Engineer: The residue that stands out at this site is a glutamate on an exposed strand, offering both its backbone and its charged side chain to a binder. It belongs to a YceI family protein from Dysgonomonas, and our sequence may be just one domain.

The target is: MKNKHFTILYLILLPILSYAQDDSGSKFLFEKFEKGKVIYKKGSTTTASFNYDILTGKMVFMGDNNLIMELANPSLISFININDRVFEHIKNDEFYEKVKLNSETLPLYIRWHSSFIAKGKTGAYGMRSVNNSSTEMKNINQDFNGHTPDLVLGKDVVKQPKNSYLLKIKGKFHKFNSFDSLAKIFKKHELEIKGQLKESNLDFKNIEDVKKAVEYCSQFVE

The starting design, an 85-residue minibinder, is: DDDIDDEYYQVQVGVLFPDASPEEIAESLMKAVLRNYRKFKAKGNYPKILKALKKQLRKLRKIAKEKKYKIKDKKVLKEVEKVLS

The predicted pose of the binder on its target:
């Protein structure tokens, strides 16, 4: 009984911190939610305001009353277009951004990820508004209303980018998270690729350098 | 492992597609909550998140029963009962 009343009052009294979501230490890839177009595998489309959760690799959308929601059925989606960026569901509820390269023979996909070390309660606001409605089927989402506090990442967090990547070669996905693991994908050319990437002094933490390395590797696709 | 804080992680799931029936929405929500439950149970050390996910499954089961939604995938229903048992 006491916990039920505390839970209800806690959630009702929580201030709306939606404008704090633009914090540079945010768990979101975009500074603000952006309009995106969903293209379903069956060909239908819809629009919503989207962001990308870099803790989980999940696409999230803004529901009614500024409720941030995960997609229940990401496997039905062919891709989500946000401005000039394309995000595809690949596995484990995760979305990857398909990166534009000059080479069309070697599609590159990025799973945006960072790890965070929370320093304490001073930097955590633990607050959100909760509304379970989607724009398409309000009644069921409103009936399904789970309320837990969200983690709001403050200034006292250390953010460490830990992106992972996929290459699509002849319809098969190959994961890499270093220049060494990239070179291993091209078995017959591994030593040549390792040597060239070392000589080029590229930084794997730099996305543009990862693109350069993948462009170089595209010549080895049979 | 993700650096997700068990105390404050919010698990909110919504359906975003234009032609879903109420039964399809309920099934999709159950599947999504079950995928999250399996993920955090496998990671370990997330008792508050797991408790919240069970609460969500109980609410979904209650709604489906009250509104007489027929969930077509019987494996989903079987897993919901296993988790809530």
């Amino acid at each position: 009984m006491k916990n039920k009343h505390f839970t209800i009052l806690y959630l009702i009294l929580l201030p709306i911190l939606s404008y704090a979501q633009d914090d540079s230490g945010s768990k979101f890839l975009f500074e603000k939610f952006e309009k995106g177009k969903v293209i379903y595998k069956k060909g239908s489309t819809t629009t919503a305001s989207f962001n990308y959760d870099i803790l989980t690799g999940k696409m999230v959308f803004m529901g009614d009353n500024n409720l941030i929601m995960e997609l229940a059925n990401p496997s039905l989606i062919s891709f989500i277009n946000i401005n000039d960026r394309v995000f595809e569901h690949i596995k484990n509820d995760e979305f990857y951004e398909k990166v534009k390269l000059n080479s069309e023979t070697l599609p590159l996909y990025i799973r945006w990820h960072s790890s965070f070390i929370a320093k304490g309660k001073t930097g955590a606001y633990g607050m959100r508004s909760v509304n379970n409605s989607s724009t398409e089927m309000k009644n069921i989402n409103q009936d399904f209303n789970g309320h837990t506090p969200d983690l709001v990442l403050g200034k006292d967090v250390v953010k460490q980018p830990k992106n992972s990547y996929l290459l699509k070669i002849k319809g098969k996905f190959h994961k890499f998270n270093s220049f060494d693991s990239l070179a291993k994908i091209f078995k017959k050319h591994e030593l040549e690729i390792k040597g060239q990437l070392k000589e080029s002094n590229l930084d794997f933490k730099n996305i543009e350098d990862v693109k350069k390395a993948v462009e170089y590797c595209s010549q080895f696709v049979e | 492992d993700d650096d997700i804080d068990d105390e404050y992680y919010q698990v909110q799931v919504g359906v975003l597609f234009p032609d879903a029936s109420p039964e399809e929405i309920a099934e999709s929500l159950m599947k999504a909550v079950l995928r999250n439950y399996r993920k955090f149970k496998a990671k370990g050390n997330y008792p508050k998140i797991l408790k919240a996910l069970k609460k969500q499954l109980r609410k979904l089961r209650k709604i489906a029963k009250e509104k007489k939604y027929k969930i077509k995938d019987k494996k989903v229903l079987k897993e919901v009962e296993k988790v809530l048992s």

How do they fit together?

Analyst: Every structure and binding change here comes from a computer model's assessment of predicted interfaces, not from measurement. That glutamate is the target's E70. The binder's short strand, Q12 to G14, pairs with the target backbone at E70 and A72. Binder L16 nestles among target T46, A48, F50, F61 and L71, while R35, on the binder's first helix, forms a salt bridge with target D93. This design is our baseline until a mutant beats it.

Engineer: Take L29D. The binder's L29, in the first helix, only grazes target A72.

Analyst: It is predicted to diminish binding sharply, and the model cannot place the mutant reliably. So light a contact hardly explains that. The leucine may support the binder's own fold, where a charge would be costly.

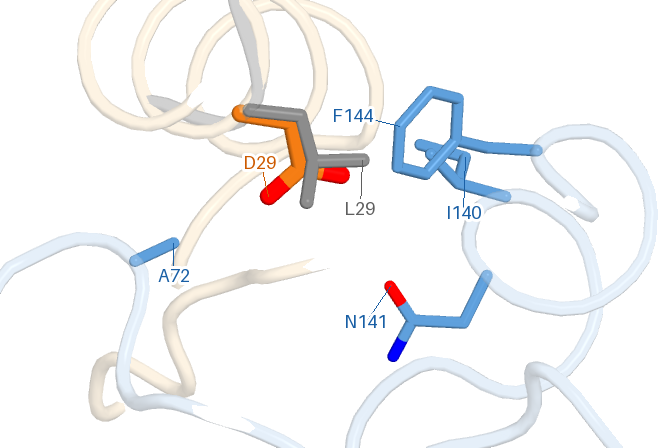
L29D near target A72, I140 and F144, with the old side chain gray, the new one orange and target residues blue. Throughout, dashed lines are the polar contacts of just the one model drawn; a bond that most other predictions lack is treated as absent in the text.

Engineer: What about D2Y+D5E? Both aspartates lie in the binder's opening loop, without a lasting target contact.

Analyst: This mutant is less likely to bind, by the model, and its docking is uncertain. One mutation trades a charge for an aromatic ring and the other lengthens an acid, but the contacts offer no explanation.

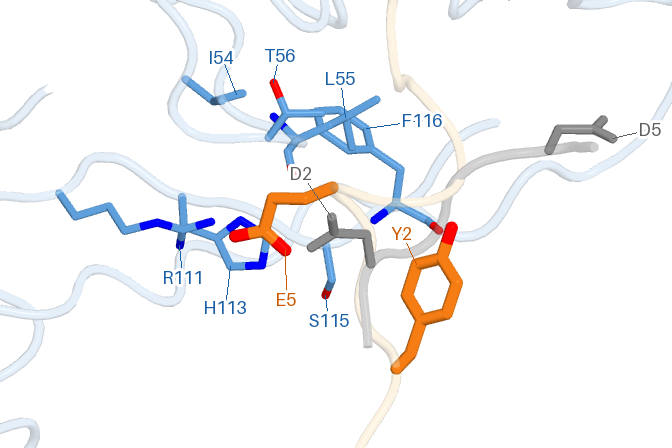
D2Y+D5E with target L55, T56, R111 and H113.

Engineer: In A26D+A32G+K59L, the binder's A32 rests against target A72. A26, on the same helix, and K59, on the second, have no regular partner.

Analyst: Predicted binding falls steeply, with no dependable arrangement for the complex. Glycine removes the methyl group that meets A72 and tends to loosen helices, so it is a plausible culprit, though the other mutations could contribute.

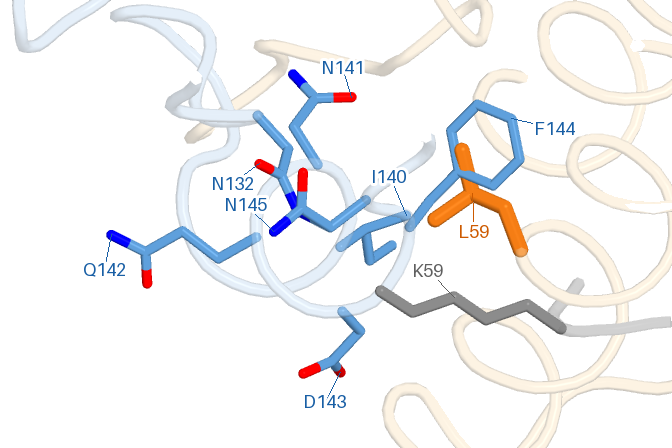
K59L near target I140, Q142 and F144.

Engineer: How does A26G+R35F fare? A26 is free of the target, but R35 hydrogen-bonds to the target's A72 backbone and lies against D93, pairing with its charge.

Analyst: The model makes it far less likely to bind and finds no convincing placement. Phenylalanine can supply neither the hydrogen bond nor the salt bridge. That may be the cause, although a glycine also enters the helix.

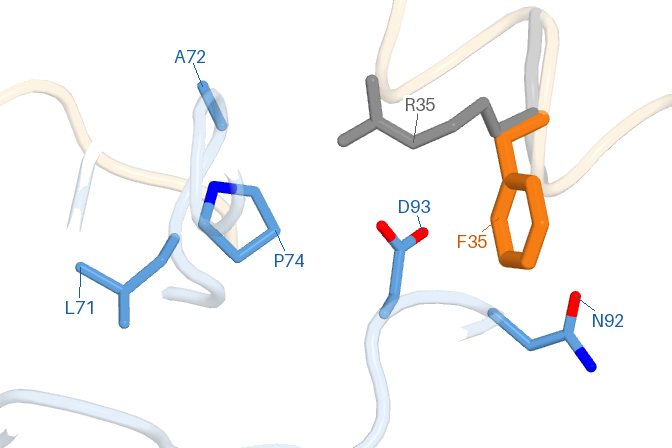
R35F with target A72, N92 and D93.

Engineer: R35Y+A52Y+L60H replaces the same arginine, along with two second-helix residues that have no consistent target contact.

Analyst: Together they are predicted to diminish binding greatly, and the binding geometry is unresolved. Tyrosine can donate a hydrogen bond, but has no positive charge for target D93. The other two mutations might also disturb the binder's helix packing.

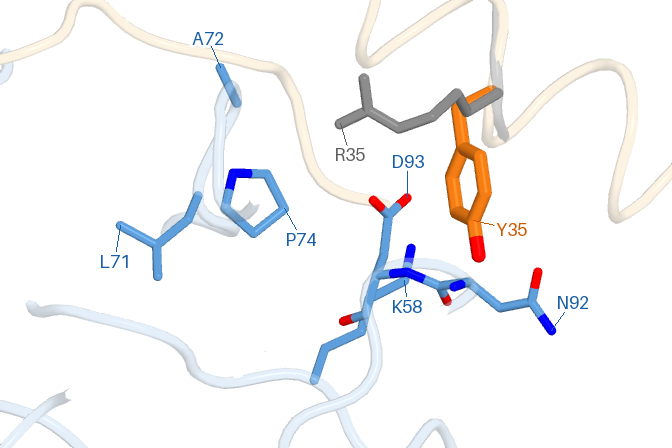
R35Y beside target K58, A72 and D93.

Engineer: And L29I, at the leucine that brushes target A72?

Analyst: It is less likely to bind, by the model, though the drop is smaller than with aspartate. No trustworthy complex emerges. Isoleucine is just as hydrophobic but branches nearer the backbone and suits helices less well, so I infer that shape matters here as well as greasiness.

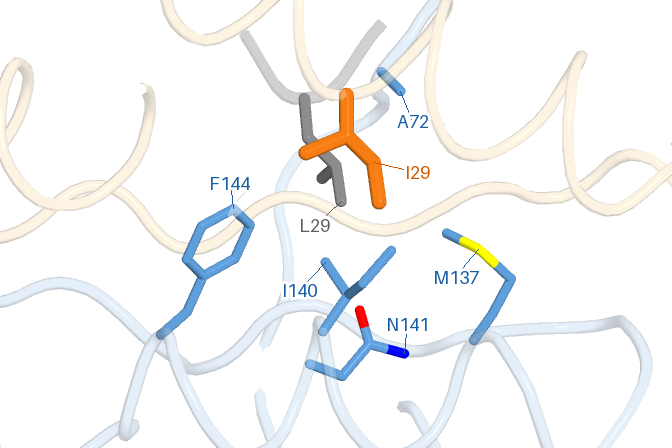
L29I near target A72, M137 and F144.

Engineer: L60I makes that swap in the binder's second helix, where L60 has no persistent hold on the target.

Analyst: Predicted binding is essentially unchanged, so the baseline stays. The binder shifts, and I60 meets target F144. Binder D1 gains a salt bridge to target R111 and a backbone hydrogen bond with H113, while binder Q12 reaches target G146. Added contacts need not add up to an advantage.

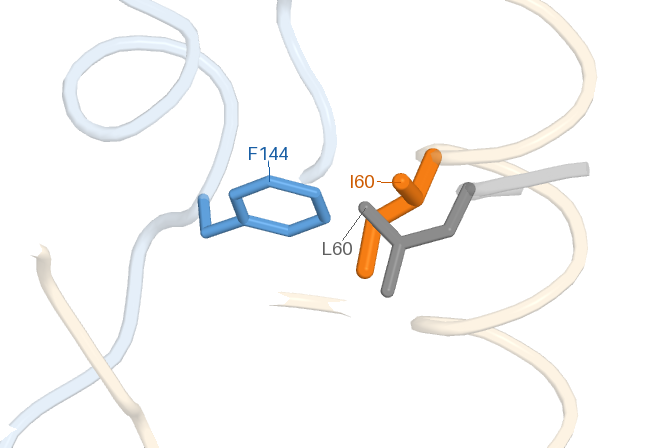
L60I with target F144.

Engineer: What of D2N+Y8I? Neither of these binder loop residues stays in touch with the target.

Analyst: The pair is predicted to diminish binding. The binder moves and I8 settles against target G126 and R128, while N2 remains unengaged. The new contact does not explain the loss, and I cannot separate the two mutations.

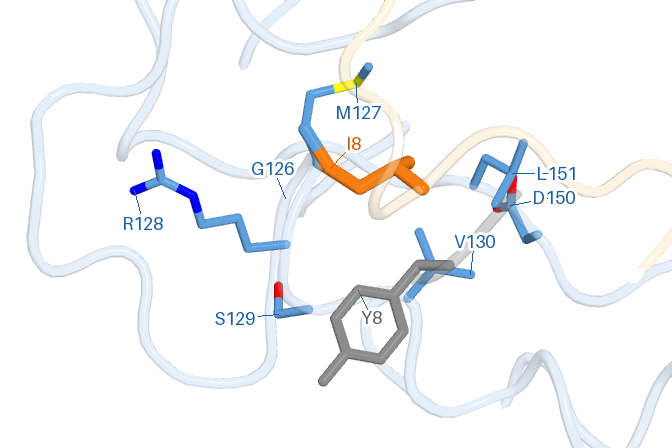
Y8I near target G126, R128 and V130.

Engineer: In Y9R+I25V, the binder's loop residue Y9 hydrogen-bonds to target E70, and I25 in the first helix has no fixed partner.

Analyst: By the model, this mutant is much less likely to bind, and its position is poorly defined. Arginine might seem a natural match for E70, but target K27 and K58 are nearby and could repel it. The smaller valine could also weaken the binder's core.

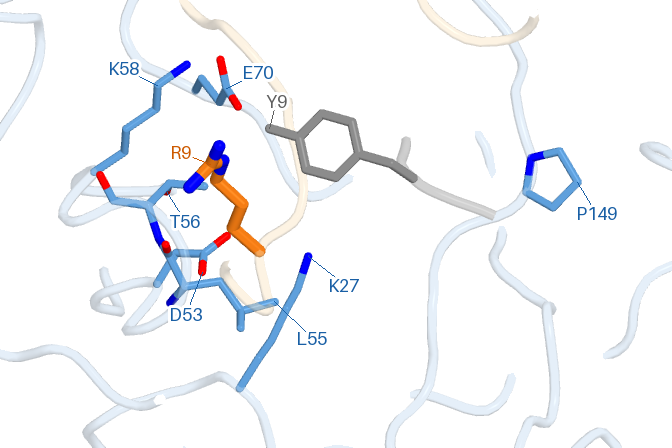
Y9R among target K27, T56, K58 and E70.

Engineer: Y8N changes only the binder's loop tyrosine, which has no lasting target contact.

Analyst: It is predicted to boost binding, and it becomes the baseline. The binder repositions, yet N8 finds no regular partner either, so direct contacts do not account for the gain. A small, neutral, polar residue may let the loop take a more favorable shape.

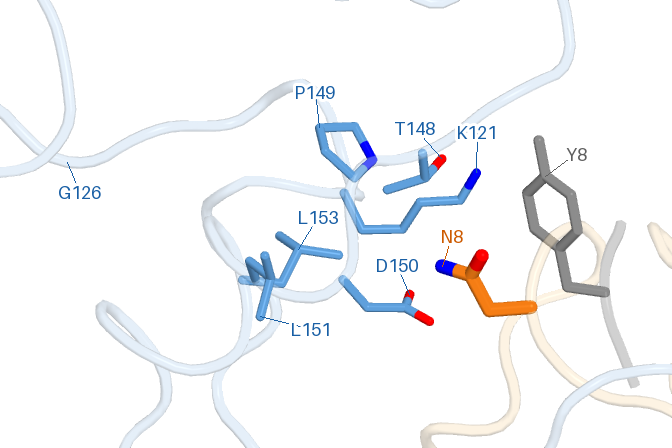
Y8N near target K121, T148 and D150.

Engineer: With N8 in place, what does D5F do? That binder aspartate is still unattached.

Analyst: The prediction is a large loss of binding. The complex rearranges and F5 leans on target T56. Perhaps that contact is poor compensation for putting a greasy ring in a polar loop, or for losing the negative charge.

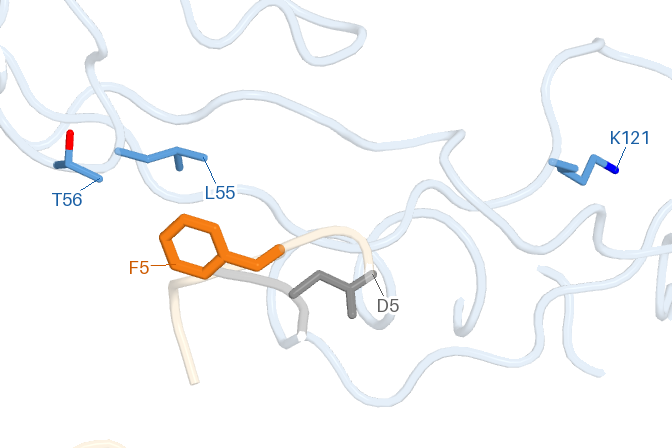
D5F with target L55, T56 and K121.

Engineer: Consider Q10E+R35L+L60Y. Binder Q10, in the loop, and L60 have no consistent contacts, while R35 holds the target's A72 backbone and D93.

Analyst: This one is far less likely to bind, by the model. In the shifted complex, E10 skims target T148 and Y60 lies against F144. L35 still touches target D93 but makes neither polar bond, and binder K39 picks up a salt bridge to D93. Every R35 replacement so far fares badly, which suggests the arginine matters, although none comes alone.

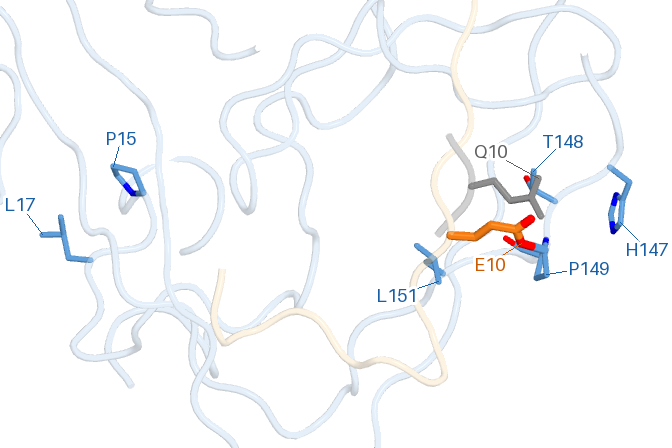
Q10E near target H147, T148 and P149.

Engineer: For N8D+I25W, binder N8 has no regular partner, and I25 now makes glancing contact with target F6.

Analyst: They are predicted to diminish binding severely. The binder shifts, D8 meets target V130, and W25 holds no contact. Tryptophan may be too bulky for its place in the helix, or the loop may dislike another acid.

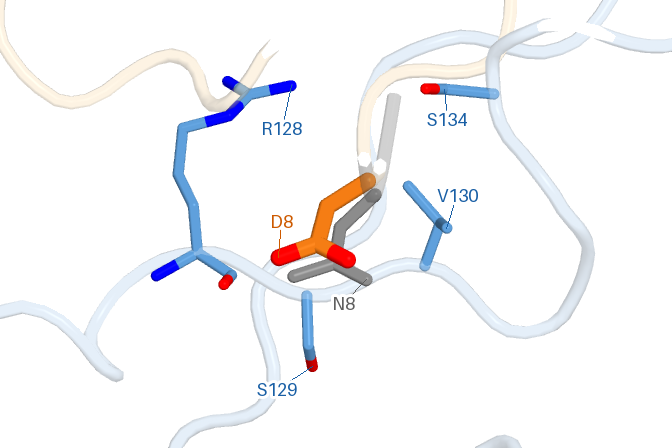
N8D near target R128, S129 and V130, with the earlier binder superimposed on the new pose.

Engineer: Q10L+V15L+F17N alters the loops on either side of the binder's strand. Q10 is unengaged, V15 lightly touches target F61 and A72, and F17 lies against target Y40, N73 and L76.

Analyst: The mutant is much less likely to bind, by the model, which cannot settle on a placement. Asparagine gives up the aromatic packing, and a larger residue at 15 might crowd the strand pairing. No single mutation can be blamed.

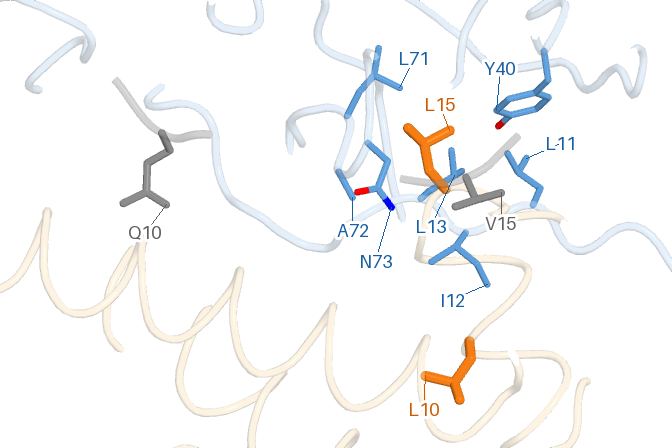
Q10L+V15L with target L13, Y40, L71 and A72.

Engineer: What happens with E7K+A52Q? Binder E7 is in the opening loop and A52 in the second helix, both without stable target contacts.

Analyst: This combination is predicted to boost binding, so both mutations join Y8N in the baseline. The binder moves, but neither new side chain holds on to the target, leaving the gain unexplained by their contacts. Lysine might ease repulsion within the very acidic loop, though glutamine could equally be responsible.

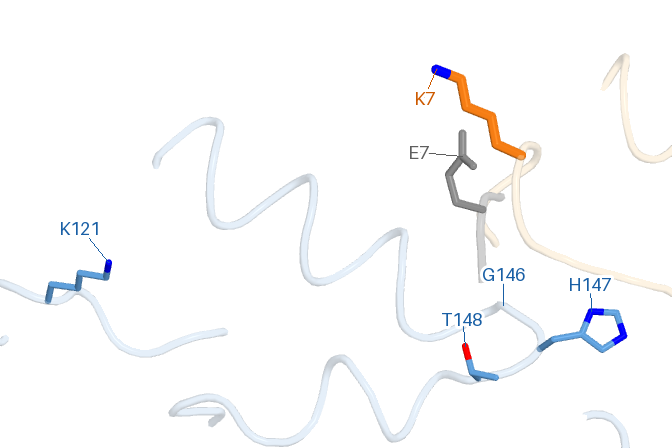
E7K near target K121, G146 and H147.

Engineer: Y9F+F17L+P18E changes three binder loop residues. Y9 now just brushes target K27, T56 and E70. F17 sits against target Y40 and L76, and P18 against Y40 and T46.

Analyst: Binding is predicted to diminish heavily, and no reliable docking results. The mutant loses a hydroxyl that can bond to E70, an aromatic ring, and a proline that restrains the loop. Any of those could matter.

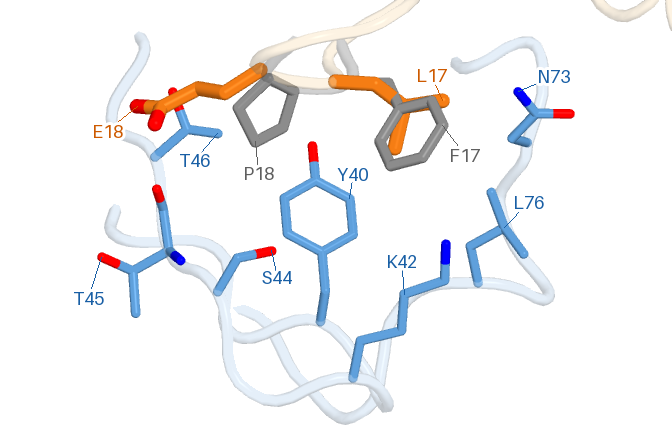
F17L+P18E with target Y40, T46 and L76.

Engineer: How about N36Q? The binder's N36, in the first helix, hydrogen-bonds to target K58 and E70.

Analyst: By the model, it is far less likely to bind. Q36 keeps both partners and adds a hydrogen bond to target D93, so the contacts alone would mislead us. The binder does shift, and possibly the longer neutral amide fits only at a cost elsewhere.

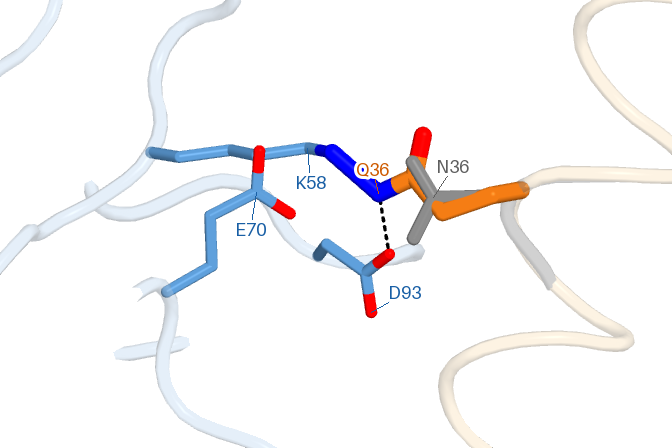
N36Q with target K58, E70 and D93, with the earlier binder superimposed on the new pose.

Engineer: And V13L+F17S+N36R? The binder's strand residue V13 lies against target E70 and A72, F17 against Y40 and L76, and N36 bonds to K58 and E70.

Analyst: This mutant is more likely to bind, by the model, and all three mutations enter the baseline. L13 keeps valine's partners, while S17 only grazes target H5 and Y40. R36 forms salt bridges with target E70 and D93, hydrogen-bonds to the backbone of L71 and A72, and rests against A72.

As the binder shifts, its D1 gains a backbone hydrogen bond with target E94, and its D3 pairs with R111 and touches H113. Binder L16 loses target T46, and binder P18 loses Y40. Arginine's charge suits the acidic patch in a way glutamine cannot, making it a plausible source of the gain, but it is never tested alone. F17 is evidently dispensable in this combination.

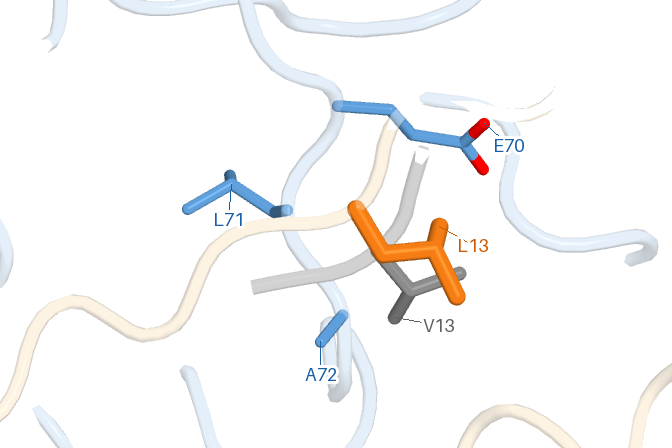
V13L with target E70, L71 and A72.

Engineer: Which design comes out best overall?

Analyst: That last mutant, carrying E7K+Y8N+V13L+F17S+N36R+A52Q. It is predicted to bind far better than the starting design, and the model is confident about its interface.

Its sequence is: DDDIDDKNYQVQLGVLSPDASPEEIAESLMKAVLRRYRKFKAKGNYPKILKQLKKQLRKLRKIAKEKKYKIKDKKVLKEVEKVLS

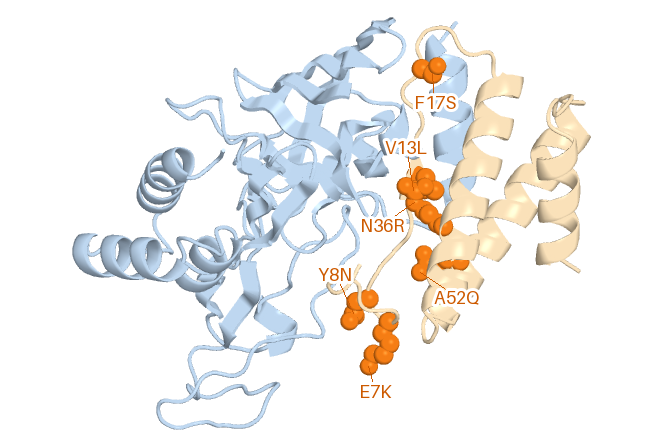
The whole final complex, with the target pale blue, the binder pale orange and side chains that differ from the start as orange spheres.

Engineer: So what does this target want from a binder?

Analyst: The predictions favor a short strand at binder positions 12 to 14, paired with the target backbone at E70 and A72. Beside it, hydrophobic L16 fits among target F6, A48, F50, F61 and L71, although that leucine is never varied. The first helix carries a small A32 against target A72, and arginines at 35 and 36 for the acidic E70 and D93 and the neighboring backbone.

Around that center, the best design uses binder Y9 to hydrogen-bond with target E70, and acids at 1 and 3 to meet target K58 and R111. A neutral, polar residue is favored at 8, where the final N8 pairs backbones with target Q142. Binder I25 and L29 lie against target L9, and K59 and L60 against target I12.

The predictions argue against aspartate or isoleucine at 29, phenylalanine at 5 and glutamine at 36. Less certainly, since those mutations come in groups, they discourage replacing R35 or Y9 and putting glycine in the first helix. They also warn against judging a mutation by its new contacts alone, because several mutants gain contacts with no gain in predicted binding.